# Designing a nanobody against chitinase-3-like protein 1

The target is chitinase-3-like protein 1 from Spiruromorpha, possibly a single domain of it: MHFHFKGEGKFLPENIPNGLCTHILYAFAKVDELGDSKPFEWNDEDTEWSKGMYSAVTKLRETNPGLKVLLSYGGYNFGSAIFTGIAKSAQKTERFIKSAIAFLRKNNFDGFDLDWEYPVGVAEEHAKLVEAMKTAFVEEAKTSGKQRLLLTAAVSAGKGTIDGSYNV

The binder starts as this nanobody: EVQLAESGGGLVEPGGSLRLSCAASGRISNFDTMGWGRQAPGKQRELVATIFSNGLAVYVDSVKGRFTISRDNAKNTVYLQMNSLKPEDTAVYYCNAAKKSPDGGGKVSWGQGTQVTVSS

Computed backbone of the complex, before any changes:
Amino acid sequence: MHFHFKGEGKFLPENIPNGLCTHILYAFAKVDELGDSKPFEWNDEDTEWSKGMYSAVTKLRETNPGLKVLLSYGGYNFGSAIFTGIAKSAQKTERFIKSAIAFLRKNNFDGFDLDWEYPVGVAEEHAKLVEAMKTAFVEEAKTSGKQRLLLTAAVSAGKGTIDGSYNV
Amino acid sequence: EVQLAESGGGLVEPGGSLRLSCAASGRISNFDTMGWGRQAPGKQRELVATIFSNGLAVYVDSVKGRFTISRDNAKNTVYLQMNSLKPEDTAVYYCNAAKKSPDGGGKVSWGQGTQVTVSS
Repeated sequence: MHFHFKGEGKFLPENIPNGLCTHILYAFAKVDELGDSKPFEWNDEDTEWSKGMYSAVTKLRETNPGLKVLLSYGGYNFGSAIFTGIAKSAQKTERFIKSAIAFLRKNNFDGFDLDWEYPVGVAEEHAKLVEAMKTAFVEEAKTSGKQRLLLTAAVSAGKGTIDGSYNV
Repeated sequence: EVQLAESGGGLVEPGGSLRLSCAASGRISNFDTMGWGRQAPGKQRELVATIFSNGLAVYVDSVKGRFTISRDNAKNTVYLQMNSLKPEDTAVYYCNAAKKSPDGGGKVSWGQGTQVTVSS
């Protein structure tokens, strides 16, 4: 069972039954036109005076062994324009992937969920971006010695595979 | 501007318990987070616990399992239940409330603090 937790609605994950969820896709992070990852809300990341929501959701792993928590980028309101620009530029793609990896590791996420809504007319660019991300996550795991970051992406009205296999 | 008033501090023996209260002058539901920090003599103020408007709570490692933050929106009050107190918990404890500022960052308000002393 996958639990989808979206930050926009301030949904309460406190009622998650122990042992029933294997993955949480937490929404959202966003990305700028240069490819840099950004928090969606001011209180997603920790501050000097408070823990952030990213810390709160990733902490659920302490009471739910085996739970994986992925950060979802994009969504309907974010749209497609920035992802399209990134995917069409090798320089922005490289910057985006580096920034995303650093952002996920900084905030202790287990992986990345690409919620690109929608890659209309850019299916090849979308597929190339996903493959580049998959390759980079494999290489990052080798270099860091950490467990590989998971990658999921939507392929239709539903989500794609959680472990980064994406079939168009 | 919200005013925050902490209470419930005092002197307690190691292993004892205290419950701190933080009464707000306004609706705490208007804030994205409420929380507690503490400052020991000669040290920087450190985070203790944060509670979100949705009820989710997060703790620093040094108090996990011993402290519980809670909120009562009807009373506009946030609590910190402190169990199994240790001498290293001795500090002034400050309540905070934070919300999104117009510039997109956070705006935090702090109380004046309540002293907790755990005598060894």

Numbering runs sequentially along each chain, without an antibody scheme. Every structure and every judgment of binding here is a computational prediction, not a measurement.

The site includes a target loop bearing W42, N43, W49, S50 and K51, and a helix bearing M53, A56, K59 and E62. Initially, the binder's CDR1 meets W42, its CDR3 meets both tryptophans, and its CDR2 lies along the helix, with framework residues adding contacts. Each round alters the parent sequence, the best design so far.

## Round 1: N to W at position 54, V to M at position 108

Binder N54, in CDR2, hydrogen-bonds to the backbone of target F11, while V108, in CDR3, rests against target W49. What do larger side chains do here?

They bring a large predicted loss. W54 meets target E14 and M53, and M108 still touches W49, but the pose shifts and binder N96 loses its hydrogen bond to the W49 backbone. The added bulk may displace the binder, though neither substitution is tested alone.

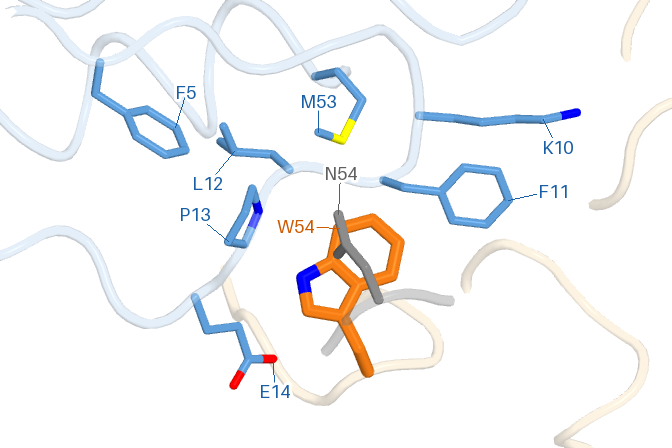
N to W at position 54 near target F11, E14 and M53, with the old side chain gray, the new one orange and target residues blue. The close-ups each come from a single predicted structure, whose polar contacts are dashed; the description keeps to bonds found in a majority of the models.

## Round 2: G to A at position 106

Binder G106, in CDR3, only grazes target W42 and W49. How does an added methyl group fare?

The variant ranks worse, although A106 now lies against W42. The contacts do not explain this; alanine may favor a less suitable loop shape.

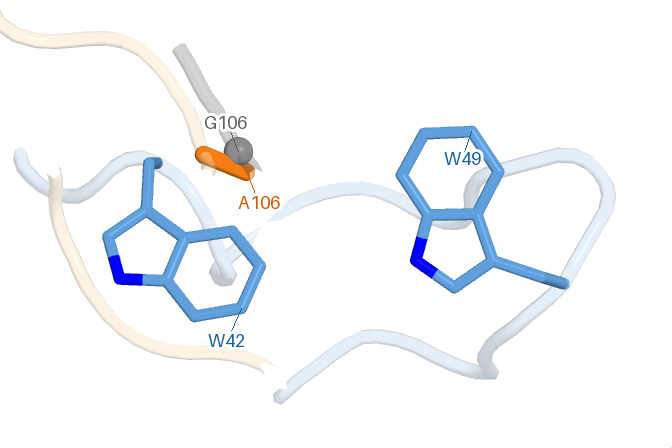
G to A at position 106, beside target W42 and W49.

## Round 3: K to N at position 100

Binder K100, in CDR3, leans on target W42. What happens with a shorter, neutral side chain?

Predicted binding is reduced. N100 still reaches W42, but lysine's long hydrocarbon stem and positive tip probably suit an aromatic ring better.

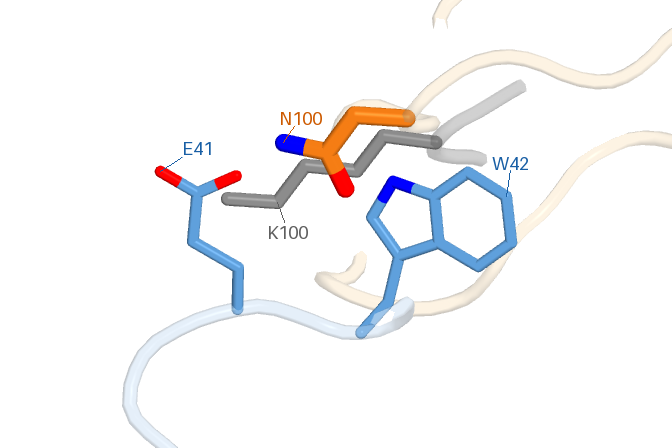
K to N at position 100, with target E41 and W42.

## Round 4: K to D at position 100

The parent sequence still has K100 against target W42. What does reversing the charge do?

The predicted loss is large, and the binder can no longer be placed reliably. Aspartate lacks lysine's reach, as asparagine does, and may also be repelled by nearby target E41.

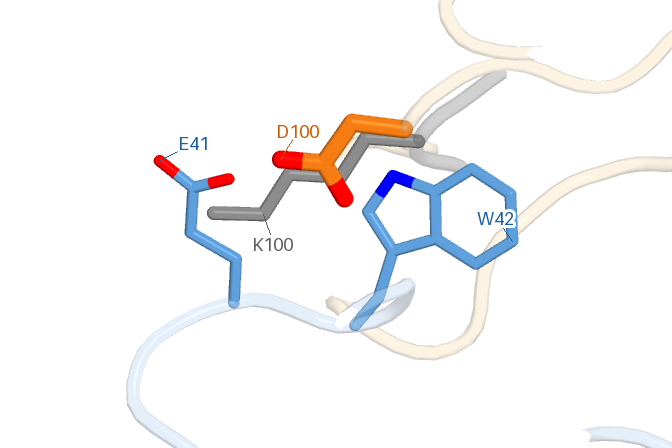
K to D at position 100, with target E41 and W42.

## Round 5: L to F at position 56, G to S at position 104

Binder L56, in CDR2, sits against target P13 and A56, while G104, in CDR3, brushes target W42. What follows when both grow?

This pair ranks far worse, with no dependable bound arrangement. Phenylalanine could crowd the helix, or serine could disturb CDR3; the effects cannot be separated.

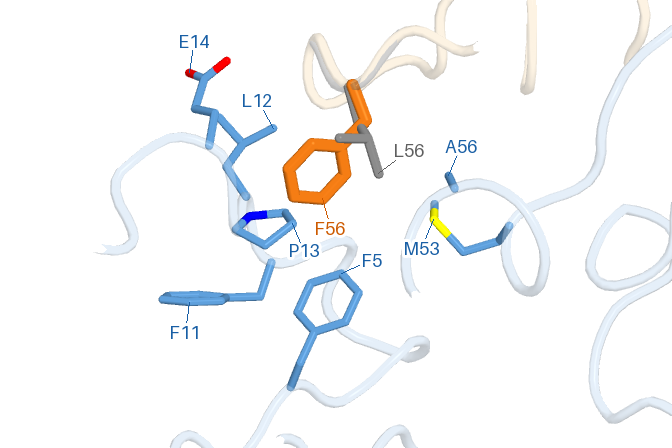
L to F at position 56 near target P13, M53 and A56, with the variant laid onto the earlier pose.

## Round 6: N to G at position 96

Binder N96, in CDR3, hydrogen-bonds to the backbone of target W49. What is the effect of removing its side chain?

Predicted binding is greatly reduced. G96 makes no consistent contact with the target. Asparagine probably both secures W49 and steadies the base of CDR3, which glycine would loosen.

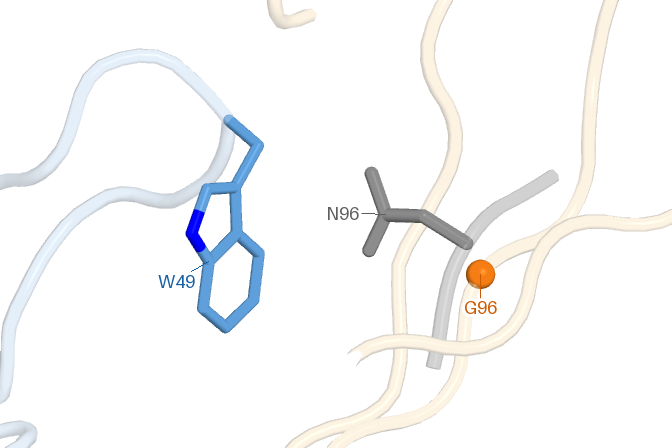
N to G at position 96, beside target W49.

## Round 7: F to I at position 52, L to D at position 56

In CDR2, binder F52 covers target G52, M53 and A56, and L56 touches target P13 and A56. How does this surface receive isoleucine and aspartate?

A large predicted loss follows, and the pose becomes uncertain. Losing the ring and placing a charge against a nonpolar patch are both plausible causes.

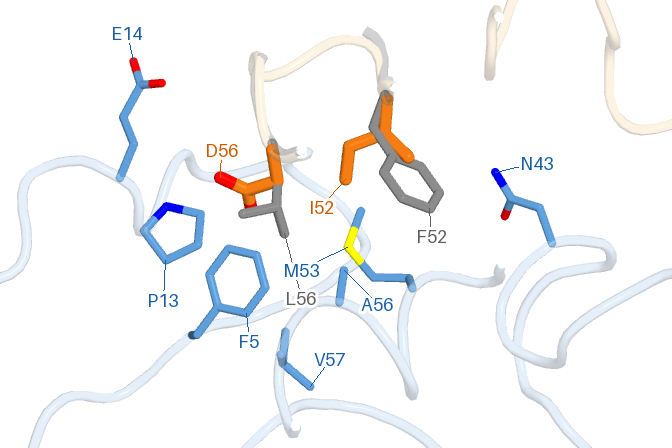
F to I at position 52 and L to D at position 56, laid onto the earlier pose near target P13, M53 and A56.

## Round 8: Y to R at position 59

Binder Y59, in CDR2, makes only glancing contact with target K59. What does arginine do beside that lysine?

It gives a predicted gain, and R59 enters the parent sequence. Like tyrosine, it hardly touches K59, so direct contacts do not explain the result.

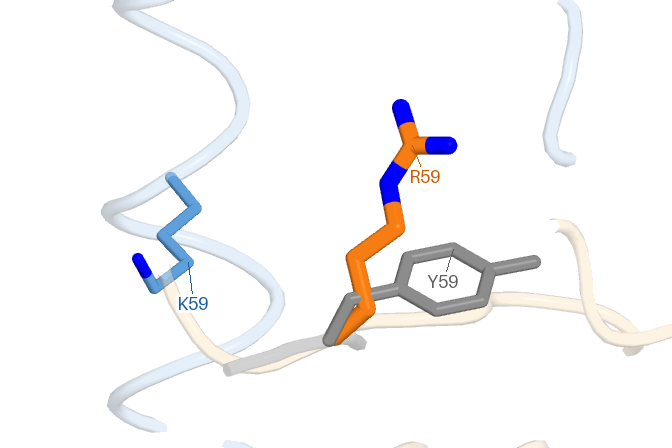
Y to R at position 59, near target K59.

## Round 9: A to I at position 57

Binder A57, in CDR2, has no lasting target contact. How does a larger, branched residue fare?

It ranks worse. I57 just reaches target A56, while binder N54 loses the contact it has with target F11 in the parent sequence. The branching may nudge CDR2 out of position.

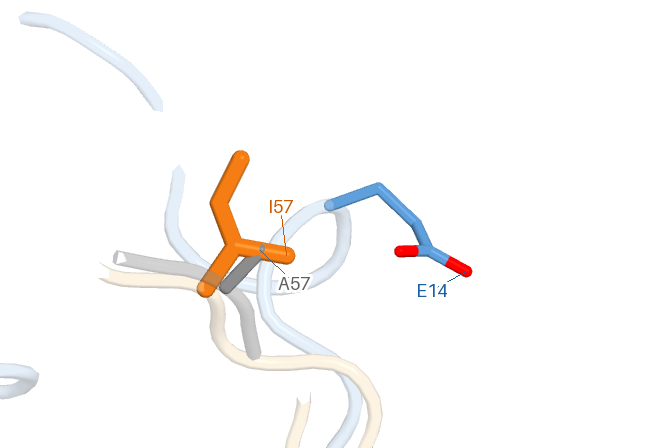
A to I at position 57, with target E14.

## Round 10: I to V at position 51

Binder I51, also in CDR2, makes no regular contact with the target. Does trimming it matter?

Predicted binding is essentially unchanged, and the parent sequence keeps I51. V51 likewise stays off the target. Binder N54 again loses target F11, suggesting that this loss alone does not explain the previous round.

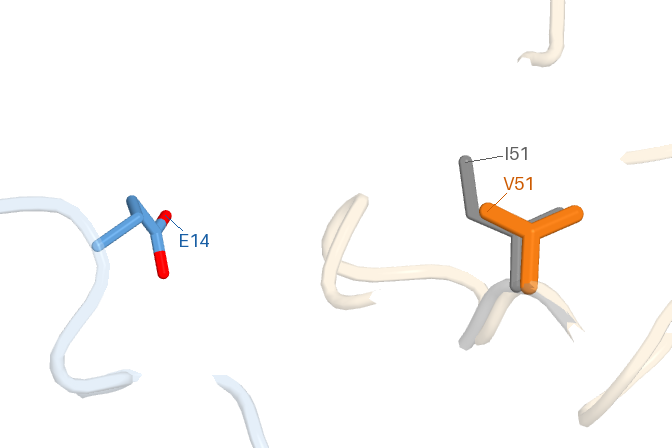
I to V at position 51, with target E14.

## Round 11: D to K at position 32, N to D at position 54

Binder D32, in CDR1, rests on target W42 and hydrogen-bonds to it, while N54 touches target F11. What comes of changing the charge at both?

The variant ranks far worse and finds no convincing pose. Lysine cannot accept a hydrogen bond as aspartate can, and D54 would put a charge near nonpolar residues. Either could be responsible.

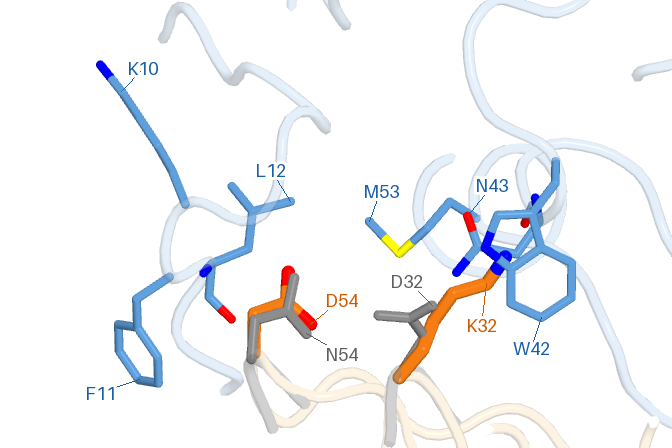
D to K at position 32 and N to D at position 54, laid onto the earlier pose near target F11, W42 and N43.

## Round 12: T to Q at position 33

Binder T33, in CDR1, lightly touches target N43 and S50. What does a longer polar side chain do?

Predicted binding is improved, and Q33 joins R59 in the parent sequence. Glutamine lies against target W42 and hydrogen-bonds to N43 and S50. Its extra length apparently carries an amide, able to both donate and accept hydrogen bonds, to partners that threonine hardly reaches.

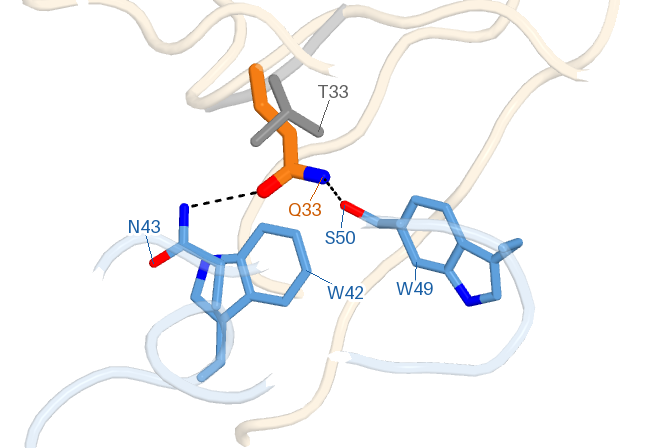
T to Q at position 33, among target W42, N43, W49 and S50.

## Round 13: K to P at position 99, G to F at position 106

Binder K99 and G106, both in CDR3, skim target W42. How does the loop respond to a proline and an aromatic ring?

The result is a large predicted loss, with no trustworthy placement of the binder. P99 may bend the loop unfavorably, or F106 may be too bulky beside the target's tryptophans.

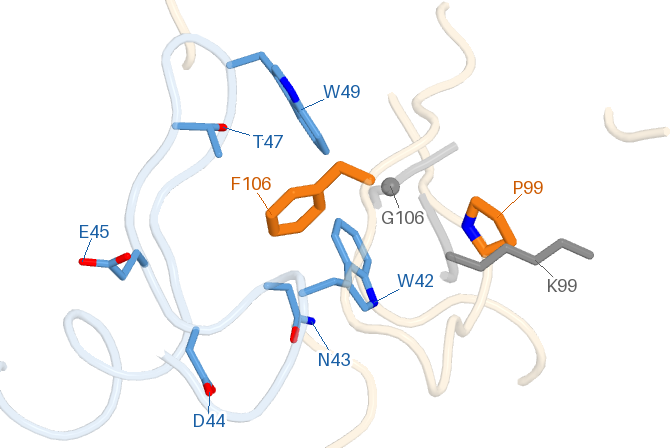
K to P at position 99 and G to F at position 106, laid onto the earlier pose near target W42 and W49.

## Round 14: Q to I at position 33, N to F at position 54

Binder Q33 touches target W42 and hydrogen-bonds to N43 and S50, while N54 contacts target F11 and M53. What if both become hydrophobic?

Predicted binding is reduced. I33 touches W42, N43 and W49 but cannot form glutamine's hydrogen bonds, and F54 keeps only M53. Binder D32 and T50 lose hydrogen bonds to W42 and S50, although N96 regains its bond to W49. The thinner polar network is a likely cause, but F54 may contribute.

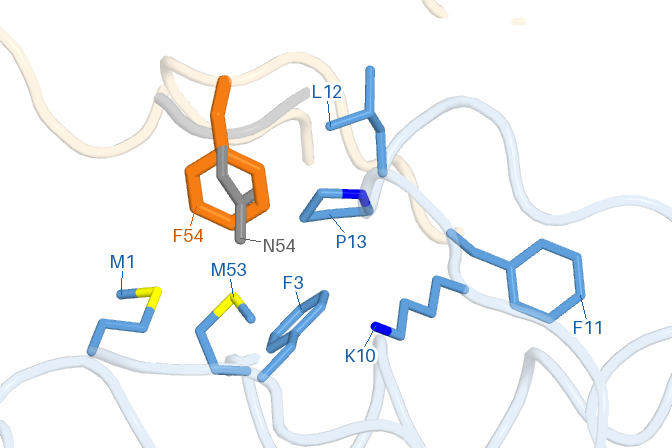
N to F at position 54, near target F11, P13 and M53.

## Round 15: F to V at position 52, K to F at position 100

Binder F52 lies over target G52, M53 and A56, and K100 over target W42. What happens when one position gives up a ring and the other acquires one?

The pair ranks far worse, and no reliable pose emerges. Valine may leave the helix poorly covered, while phenylalanine lacks lysine's charge and flexibility. Neither can be singled out.

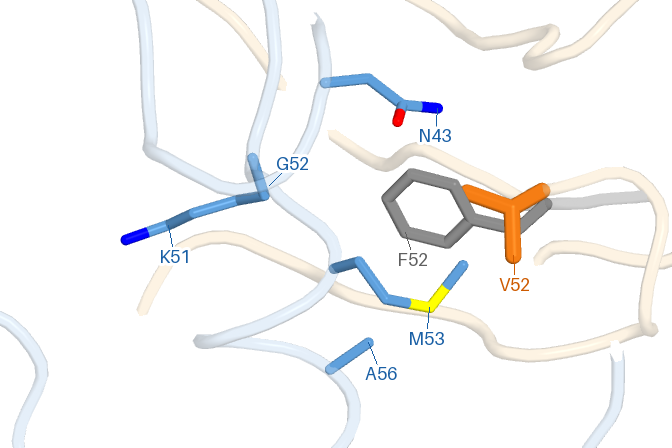
F to V at position 52 near target G52, M53 and A56, with the variant laid onto the earlier pose.

## Round 16: R to V at position 59, G to P at position 106

Binder R59 grazes target K51 and K59, and G106 grazes target W42. How do valine and proline fare together?

They yield a predicted gain, and both are kept. P106 nestles against W42 and W49, while V59 only brushes K51. Binder T50 and N96 gain contacts with target K51 and W49, respectively. Lost are T50's hydrogen bond to target S50, L56's contact with target L60 and D61's salt bridge with target K59.

Proline's compact ring may fit the tryptophans while holding the loop in a shape that alanine does not. Without a separate test, however, the credit belongs to the pair.

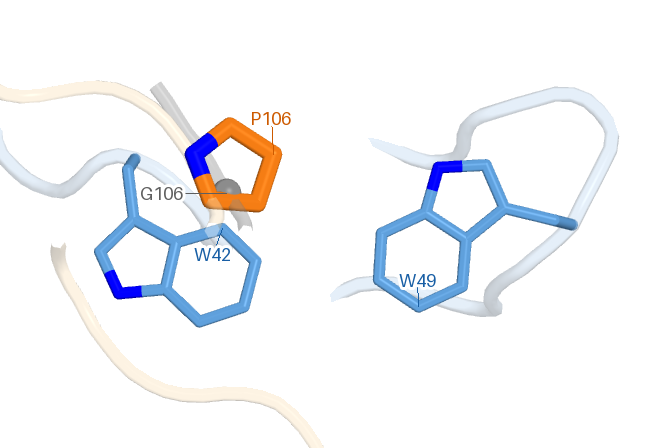
G to P at position 106, beside target W42 and W49.

## The best design and what the target wants

The best design overall is this sequence: EVQLAESGGGLVEPGGSLRLSCAASGRISNFDQMGWGRQAPGKQRELVATIFSNGLAVVVDSVKGRFTISRDNAKNTVYLQMNSLKPEDTAVYYCNAAKKSPDGGPKVSWGQGTQVTVSS

It carries T to Q at position 33, Y to V at position 59 (by way of R) and G to P at position 106. It ranks far better than the start, and its interface is predicted with confidence.

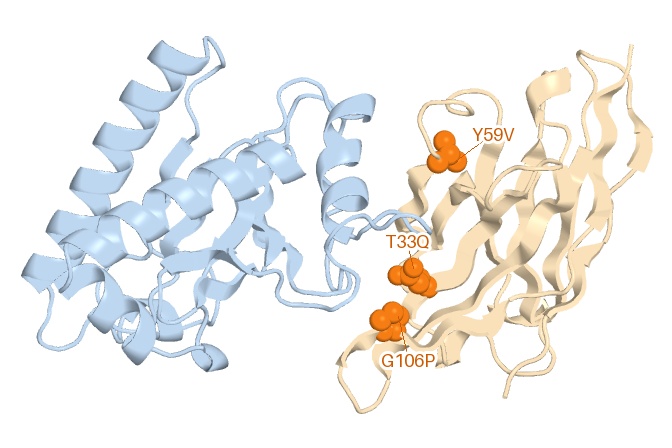
The final complex, with the target pale blue, the binder pale orange and side chains that differ from the start as orange spheres.

The predictions favor surrounding target W42 and W49. Binder D32, Q33 and K100 meet W42; L47, N96, V108 and W110 meet W49; and A98 and P106 touch both. Single substitutions support a long polar side chain at position 33 to reach target N43 and S50, asparagine over glycine at 96, and lysine over shorter polar or acidic residues at 100. Proline at 106 is favored in combination with valine at 59, whereas alanine at 106 is not.

Along the target helix, the modelled interface relies on aromatic F52 and aliphatic L56 and V58 of the binder around target A56, with a salt bridge from binder K64 to target E62 at the edge. Evidence from paired substitutions argues, less firmly, against shrinking position 52, reversing the charge at 32, or putting aromatic or acidic residues at 54 and 56. Position 57 does better with alanine than isoleucine. Added hydrophobic bulk is generally not rewarded: the predictions favor a close fit around the tryptophans, with hydrogen bonds to the polar residues beside them.